Designing a minibinder against a DUF1801 domain-containing protein

The target, from Myroides pelagicus: MSELDNYYLKKEEPLRGCLLSLRKLILKQDKQVWETTKWGGPCFMYRNRMFCFLAIDKKSKNPYLLLVEGNRLTNPLLETGNRTRMKSYPVALEEDIAVVIVEEIIQEALALYWNGIVSTK

The starting binder, 65 residues long: MTALEKIGSRFPKEAWEALLNSPSFQRTMRRADPAERKRDAIIYIKAEARKHGVHLSPEELEAVP

Modelled complex:
Amino acid sequence: MSELDNYYLKKEEPLRGCLLSLRKLILKQDKQVWETTKWGGPCFMYRNRMFCFLAIDKKSKNPYLLLVEGNRLTNPLLETGNRTRMKSYPVALEEDIAVVIVEEIIQEALALYWNGIVSTK
Amino acid sequence: MTALEKIGSRFPKEAWEALLNSPSFQRTMRRADPAERKRDAIIYIKAEARKHGVHLSPEELEAVP
């Protein structure tokens, strides 16, 4: 069992199920998306570039997606906080995952790489 | 006045218009399933309310078409 699998399986419900669902949604958007560990948490790569992190907010205990090129994205649900480049999408554990919204956010982010706005190998 | 017009009057004009004109919100409002459309439209409206310190009651949210 990988270090990444163990990261997810250590979490208690409902957090574990929510994180696993978000993981699946991200990985399914393109066959060149893959997952690694960075800074102790899941990092999603497109080819050789980081594009999205999956993290847990220390205060609310809710998960969030962190989009690396967030300042190039337009979805109004993305939040800047104190960041200059990256933006977040918060996920409320008490609610069902808004699958269409998550997929649209990930697709917009990946389009930056598909279209060469962000260089990849 | 429609429910969306009543809700929108609680926001800065430019912010509300930007939300309504956003491609993602427009795609949401064009979905065929009314329940899915309303559920996701409420997500956008709540997020906008949070940005601007606008409080929306459960009754106001239920009125979203």

The site on the target combines a loop from Asn75 to Glu79, the strand residue Tyr89, a loop from Glu95 to Ala98, and a helix bearing Val99, Val100, Ile101, Glu103, Glu104 and Glu108. It offers hydrophobic side chains flanked by acidic ones.

At the start, the binder's Leu19, Ser22 and Tyr44 rest against target Pro76, whose backbone accepts a hydrogen bond from binder Lys51. Binder Arg31, Asp40, Ile43 and Tyr44 together cover target Leu77, Val100 and Ile101. Binder Arg27 and Arg50 pair with target Glu104 and Glu79, respectively.

Every structure and binding outcome here is computed, not measured. Each round makes substitutions in the binder's parent sequence, meaning the best design so far.

Problem: What consequence do p.Ile43Leu and p.Glu48Gln have for predicted binding?

Solution: Predicted binding weakens, and the parent sequence stays. Ile43, on the binder's fourth helix, packs against target Leu77 and Ile101, whereas leucine only grazes Ala98 and Ile101. Position 48 makes no lasting contact either way. Poorer packing is a plausible cause, though the two substitutions are not separated.

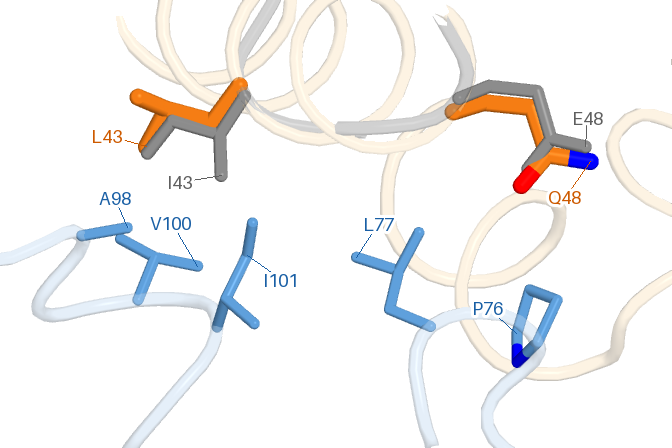
Substitutions p.Ile43Leu and p.Glu48Gln near target Leu77, Ala98 and Ile101, with the old binder laid onto the new pose (old side chains gray, new orange, target blue). Each close-up shows one of several predicted models, with close polar atoms joined by dashes; only those that persist from model to model count as bonds in the text.

Problem: With p.Asp40Tyr and p.Ile43Glu, is the binder predicted to become less sticky?

Solution: No, it is predicted to be much stickier, and both substitutions carry forward. Asp40 touches only target Ile101, while tyrosine spreads over Ala98, Val100 and Ile101, a natural surface for an aromatic ring. Glu43 gives up Leu77 but keeps Ile101 and hydrogen-bonds to target Tyr89, despite the like charge of nearby Glu95. Binder Arg27 also gains a salt bridge to target Glu108. Neither substitution can claim the improvement alone.

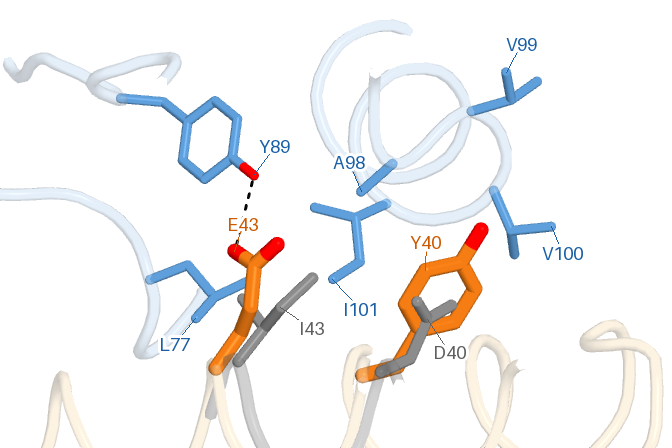
Substitutions p.Asp40Tyr and p.Ile43Glu beside target Tyr89, Ala98, Val100 and Ile101.

Problem: Do p.Lys38Arg and p.Tyr44Trp help or hurt in the model?

Solution: They hurt predicted binding badly and are dropped. Position 38 has no stable target contact before or after. Tyr44 sits on target Pro76, Leu77 and Ile101; the larger tryptophan leaves Pro76 and reaches Asn75 and Glu104. The binder shifts, and its Leu19 and Arg31 come off target Pro76 and Val100.

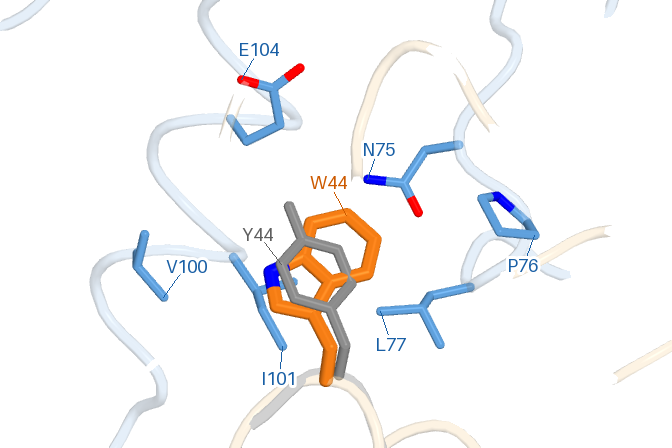
Substitution p.Tyr44Trp near target Pro76, Leu77 and Ile101, with the old binder laid onto the new pose.

Problem: Is p.Lys38Arg alone favourable or unfavourable for predicted binding?

Solution: Neither; it looks neutral in the prediction, so the parent sequence stands. The charge is conserved, and neither side chain engages the target. This points to tryptophan's bulk as the trouble in the previous round.

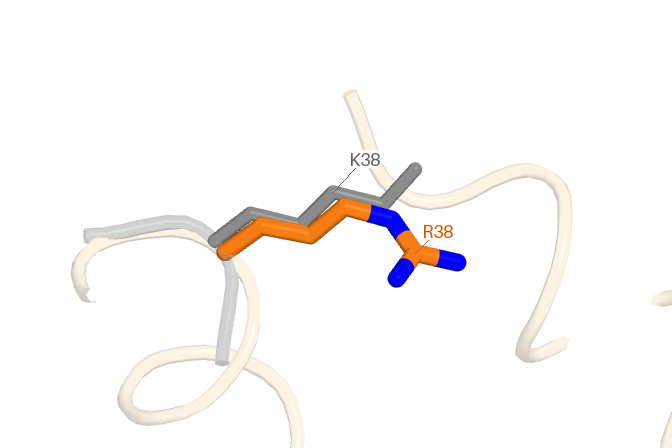
Substitution p.Lys38Arg, with no target residue close enough to draw.

Problem: Does the variant with p.Arg27Gln and p.Tyr40Glu gain or lose predicted affinity?

Solution: It loses a great deal of predicted affinity and is discarded. The model cannot place it reliably, so its contacts are unknown. Glutamine lacks the charge that pairs Arg27 with target Glu104 and Glu108, and glutamate replaces the ring covering target Ala98, Val100 and Ile101. Either change could be costly.

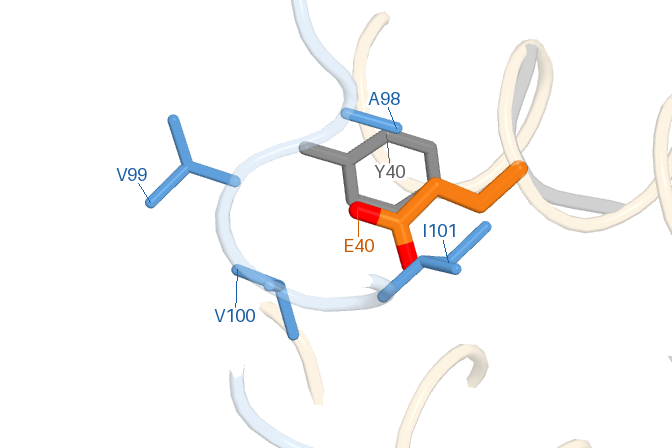
Substitution p.Tyr40Glu near target Ala98, Val100 and Ile101, with the variant laid onto the earlier pose.

Problem: What does p.Glu36Thr do to modelled binding?

Solution: Modelled binding is about the same, and the parent sequence stays. Glu36 only brushes target Val100, and threonine makes no lasting contact, so little seems to be at stake. Binder Thr28 settles against target Ile101 without evident benefit.

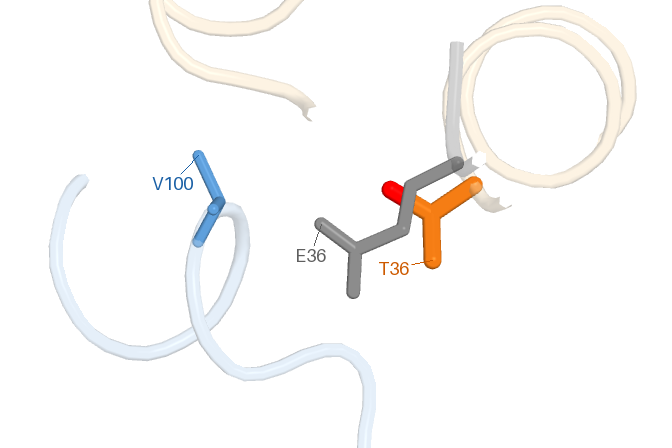
Substitution p.Glu36Thr near target Val100.

Problem: Do p.Ala47Val and p.Arg50Thr make the binder less sticky in the prediction?

Solution: Yes, it is predicted to be far less sticky, and both are dropped. No dependable pose emerges. In the parent sequence, Ala47 touches target Leu77 and Arg50 pairs with Glu79. Valine may crowd the first contact, and threonine cannot supply the charge for the second, but their shares of the loss are unknown.

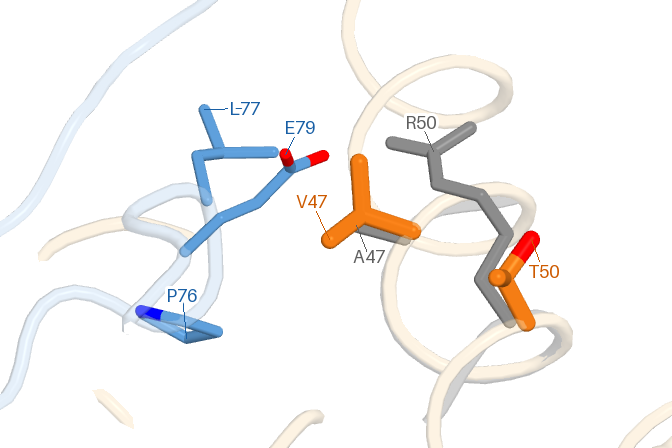
Substitutions p.Ala47Val and p.Arg50Thr near target Leu77 and Glu79, with the variant laid onto the earlier pose.

Problem: Does p.Arg27Tyr help or hurt predicted binding?

Solution: It hurts the prediction severely and is not kept. On the binder's third helix, tyrosine still leans on target Glu104 but cannot form arginine's salt bridges to Glu104 and Glu108. Binder Ser22 also leaves target Pro76. Packing alone seems insufficient here, and the acidic patch appears to need a positive partner.

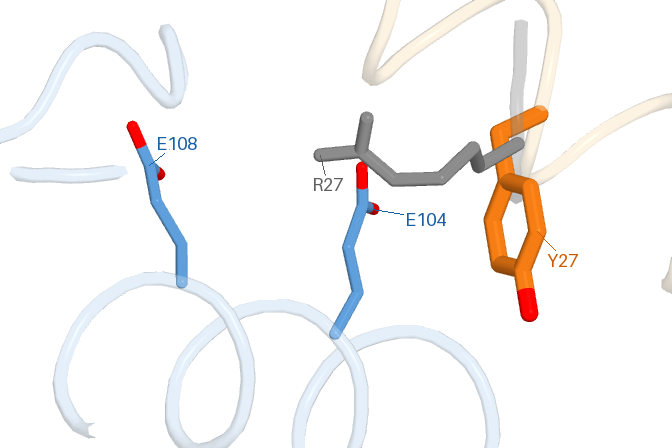
Substitution p.Arg27Tyr beside target Glu104 and Glu108.

Problem: Is p.Thr28Val favourable or unfavourable in the model?

Solution: It is favourable for predicted binding and joins the parent sequence. Thr28 barely reaches target Val100, Ile101 and Glu104, while valine packs against them all. Exchanging a hydroxyl for a methyl keeps the shape and probably suits this largely hydrophobic spot. The gain comes even though binder Arg31 loses a salt bridge to target Glu104.

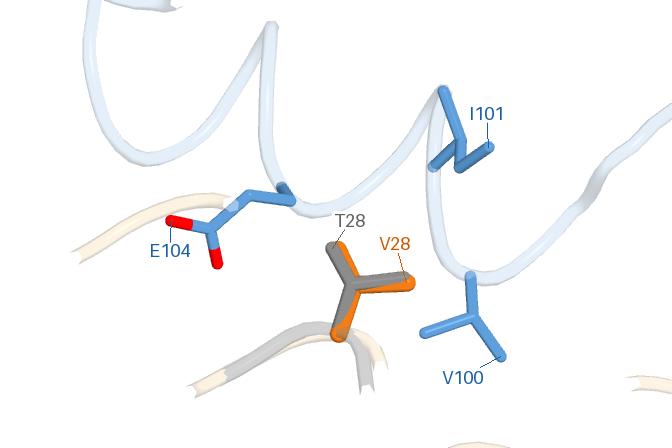
Substitution p.Thr28Val beside target Val100, Ile101 and Glu104.

Problem: Does the variant with p.Ala15Glu and p.Ala41Leu gain or lose computed affinity?

Solution: It gains computed affinity and becomes the parent sequence. Neither position, on the second and fourth helices respectively, holds a target contact before or after. Binder Ser24 moves from target Asn75 to Glu104, and binder Tyr44 loses Ile101. These contacts do not explain the gain, which might come from within the binder's own fold.

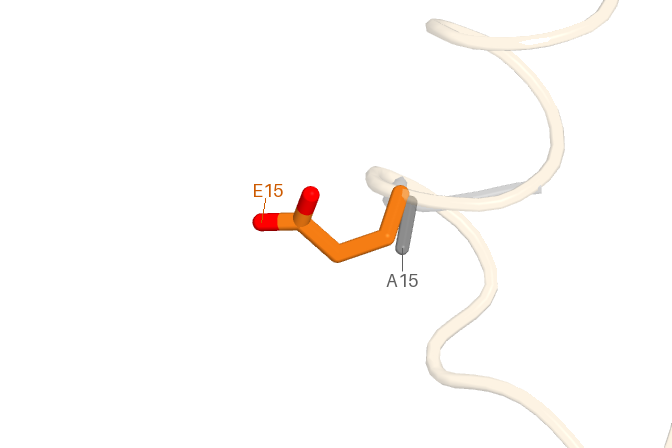
Substitution p.Ala15Glu, with no target residue close enough to draw.

Problem: What consequence does p.Glu48Phe have for predicted binding?

Solution: Predicted binding becomes much weaker, so Glu48 stays. Glutamate has no regular partner on the target, whereas phenylalanine packs on Leu77. The pose shifts, however, and binder Arg27, Val28 and Arg31 lose target Glu108, Ile101 and Val100, respectively. The new contact seems to draw the binder out of a better arrangement.

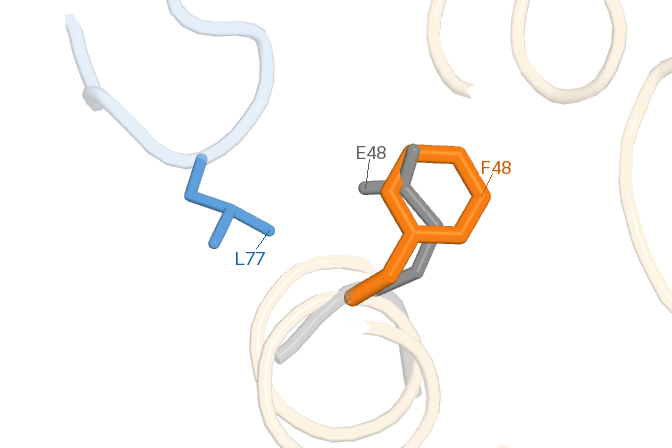
Substitution p.Glu48Phe near target Leu77, with the old binder laid onto the new pose.

Problem: With p.Arg27Tyr and p.Tyr44Asn, is the binder expected to be less sticky?

Solution: Yes, it is expected to be far less sticky, and neither is retained. The model finds no convincing placement. Tyr27 again removes the charge facing target Glu104 and Glu108, while small, polar asparagine replaces the ring on Pro76 and Leu77. Since p.Arg27Tyr is already damaging alone, this says little about asparagine.

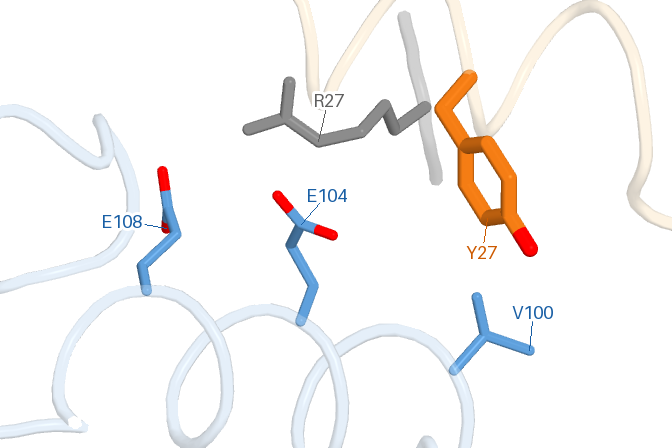
Substitution p.Arg27Tyr near target Glu104 and Glu108, with the variant laid onto the earlier pose.

Problem: Do p.Glu48Phe and p.Pro58Arg help or hurt modelled binding?

Solution: They hurt modelled binding greatly and are dropped. Position 58, on the fifth helix, has no steady hold on the target as either residue. Phe48 again finds target Leu77 and the binder shifts, with its Val28, Arg31 and Arg39 losing target Ile101, Val100 and Asp96. This resembles the effect of phenylalanine alone.

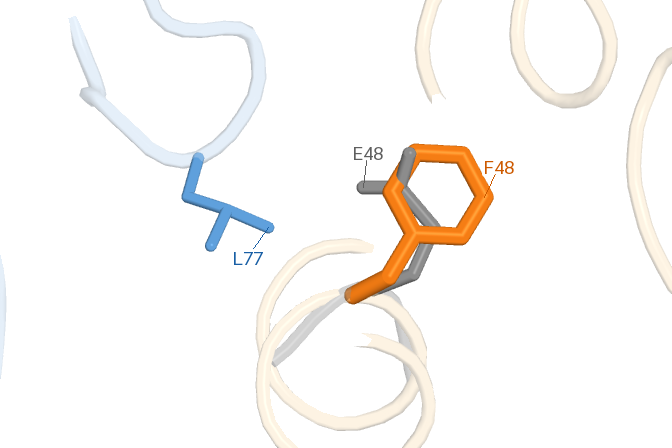
Substitution p.Glu48Phe from the pair with p.Pro58Arg, near target Leu77, with the old binder laid onto the new pose.

Problem: Are p.Glu48Phe and p.Val64Leu favourable or unfavourable for predicted binding?

Solution: The prediction is strongly unfavourable, and the parent sequence stays. Position 64, in the binder's tail, makes no lasting contact before or after. Phe48 lands on target Leu77 in another shifted pose, where binder Arg27 loses target Glu108 and binder Val28 loses Val100. Phenylalanine is the common thread in these displaced poses.

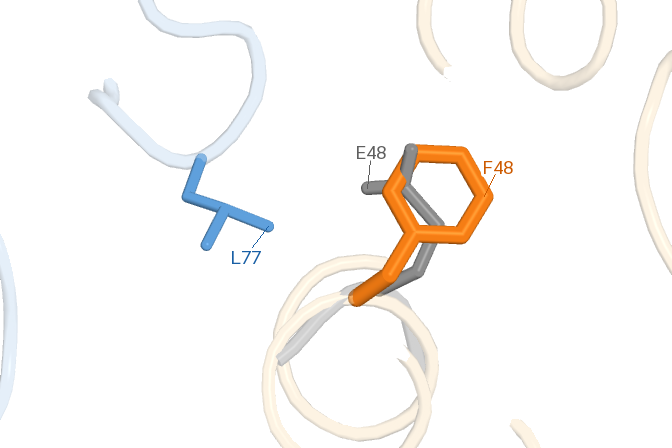
Substitution p.Glu48Phe from the pair with p.Val64Leu, near target Leu77, with the old binder laid onto the new pose.

Problem: Does the variant with p.Glu14Arg and p.Phe25Leu gain or lose predicted affinity?

Solution: Neither; predicted affinity is roughly conserved, and the pair is not adopted. These positions, on the second and third helices, do not engage the target in either form. Binder Tyr44 and Ala47 pick up target Ile101 and Leu77, with no clear payoff.

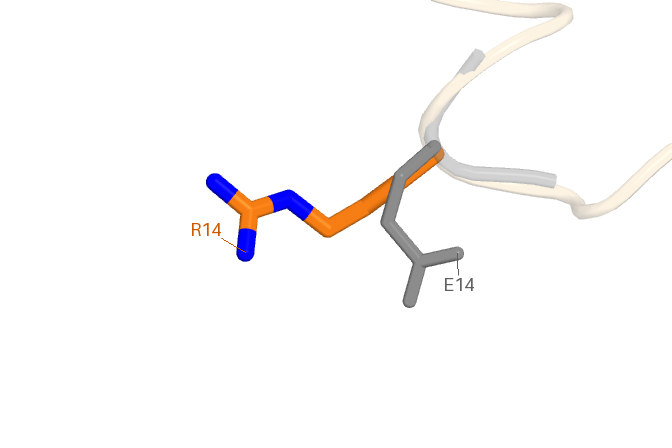
Substitution p.Glu14Arg, with no target residue close enough to draw.

Problem: What does p.Leu19Tyr do to computed binding?

Solution: Computed binding weakens sharply, so Leu19 stays. Both side chains pack on target Pro76 from the second helix. With tyrosine, binder Ser24 gains hydrogen bonds to target Glu104 and Glu108, but binder Val28 and Tyr40 lose Ile101 and Ala98. The larger ring may disturb hydrophobic packing that the new polar contacts cannot replace.

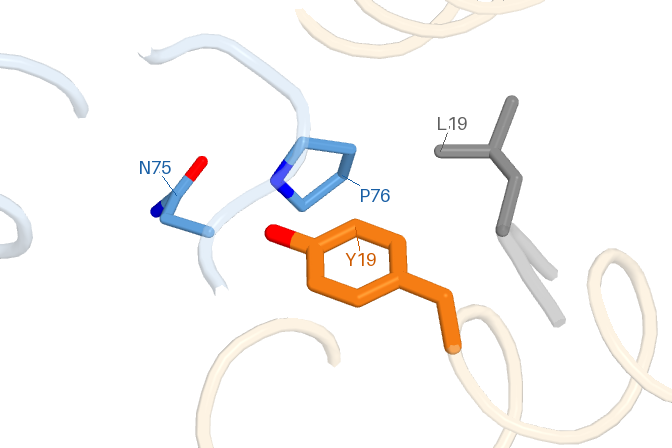
Substitution p.Leu19Tyr beside target Asn75 and Pro76.

Problem: Does p.Tyr44Ala leave the binder less sticky in the model?

Solution: Yes, it is modelled as much less sticky and is set aside. Alanine hardly reaches target Pro76 and Leu77, which tyrosine covers. Binder Pro23 and Ser24 pick up target Thr74, while binder Val28 comes off Val100 and Ile101. Together with the tryptophan result, this suggests that position 44 needs a side chain of about tyrosine's size.

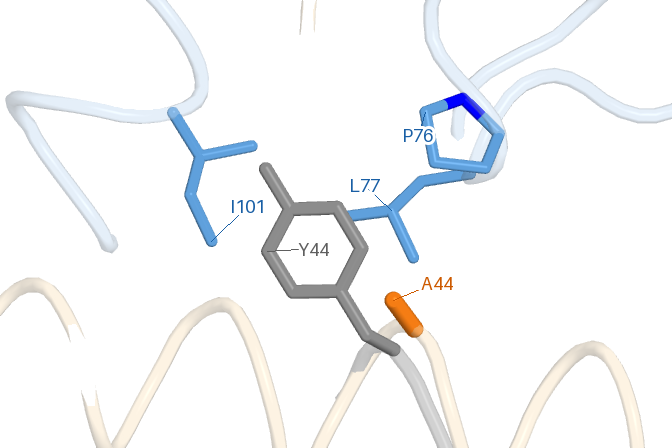
Substitution p.Tyr44Ala near target Pro76, Leu77 and Ile101.

Problem: Do p.Arg39Met and p.Arg50Asn help or hurt predicted binding?

Solution: They hurt predicted binding and are dropped. Arg39 packs on target Asp96 and hydrogen-bonds to its backbone, whereas methionine merely skims Ala98. Asn50 loses arginine's salt bridge to target Glu79. Both remove positive charge facing acidic loops, so either could contribute.

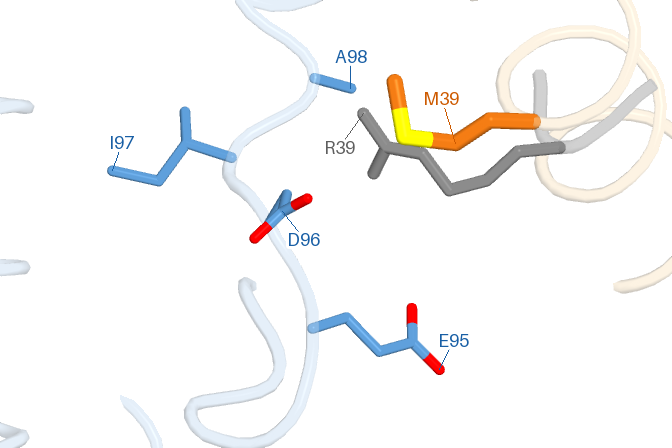
Substitution p.Arg39Met beside target Glu95, Asp96 and Ala98.

Problem: Is p.Arg39His favourable or unfavourable in the prediction?

Solution: It is strongly unfavourable for predicted binding, and Arg39 stays. Histidine, shorter and mostly uncharged, only grazes target Glu95 and Asp96. The backbone hydrogen bond disappears, as does the bond from binder Glu43 to target Tyr89. Arginine's reach and hydrogen bonding probably matter, though the contacts leave unclear why this variant fares worse than the methionine-containing pair.

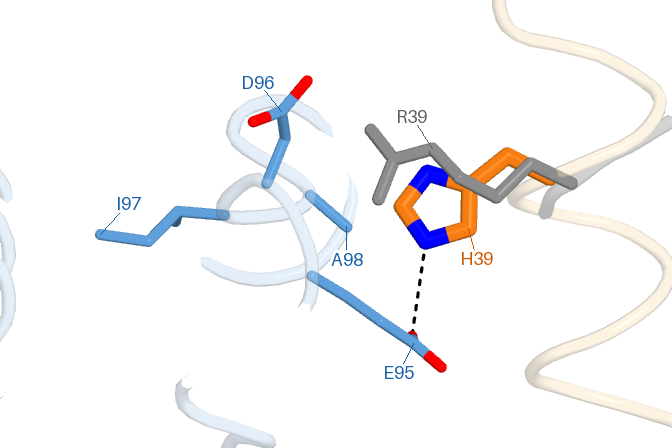
Substitution p.Arg39His beside target Glu95 and Asp96.

The best design overall carries p.Ala15Glu, p.Thr28Val, p.Asp40Tyr, p.Ala41Leu and p.Ile43Glu. It is predicted to bind far better than the start, with a confidently modelled interface.

Its sequence is: MTALEKIGSRFPKEEWEALLNSPSFQRVMRRADPAERKRYLIEYIKAEARKHGVHLSPEELEAVP

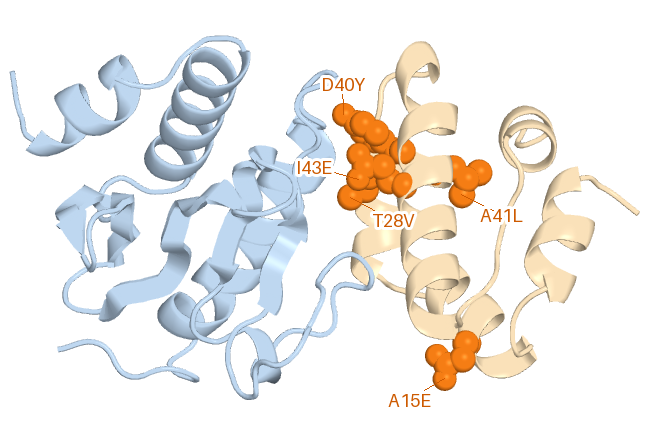
The final complex, with the target pale blue, the binder pale orange and the side chains that differ from the start as orange spheres.

The predictions favor a binder that covers the target's hydrophobic patches with well-sized side chains. Binder Val28 and Tyr40 share target Val100 and Ile101, while binder Leu19 and Tyr44 meet Pro76, with Tyr44 also covering Leu77. Binder Glu43 adds a hydrogen bond to target Tyr89, though its benefit is seen only together with Tyr40. Glu15 and Leu41 likewise help as a pair, without direct contact.

Around those patches, the predictions favor arginine: binder Arg27 against target Glu104 and Glu108, and binder Arg39 against the Asp96 backbone. Binder Arg50 at target Glu79 fits the pattern but is never changed alone, and binder Arg31 at Glu103 and Lys51 at the Pro76 backbone are untested.

The changes to avoid are removing the charge at binder position 27 or 39, shrinking or enlarging Tyr44, and placing tyrosine at 19 or phenylalanine at 48. In these models, a new contact is a poor bargain when it unseats the binder from the target's helix.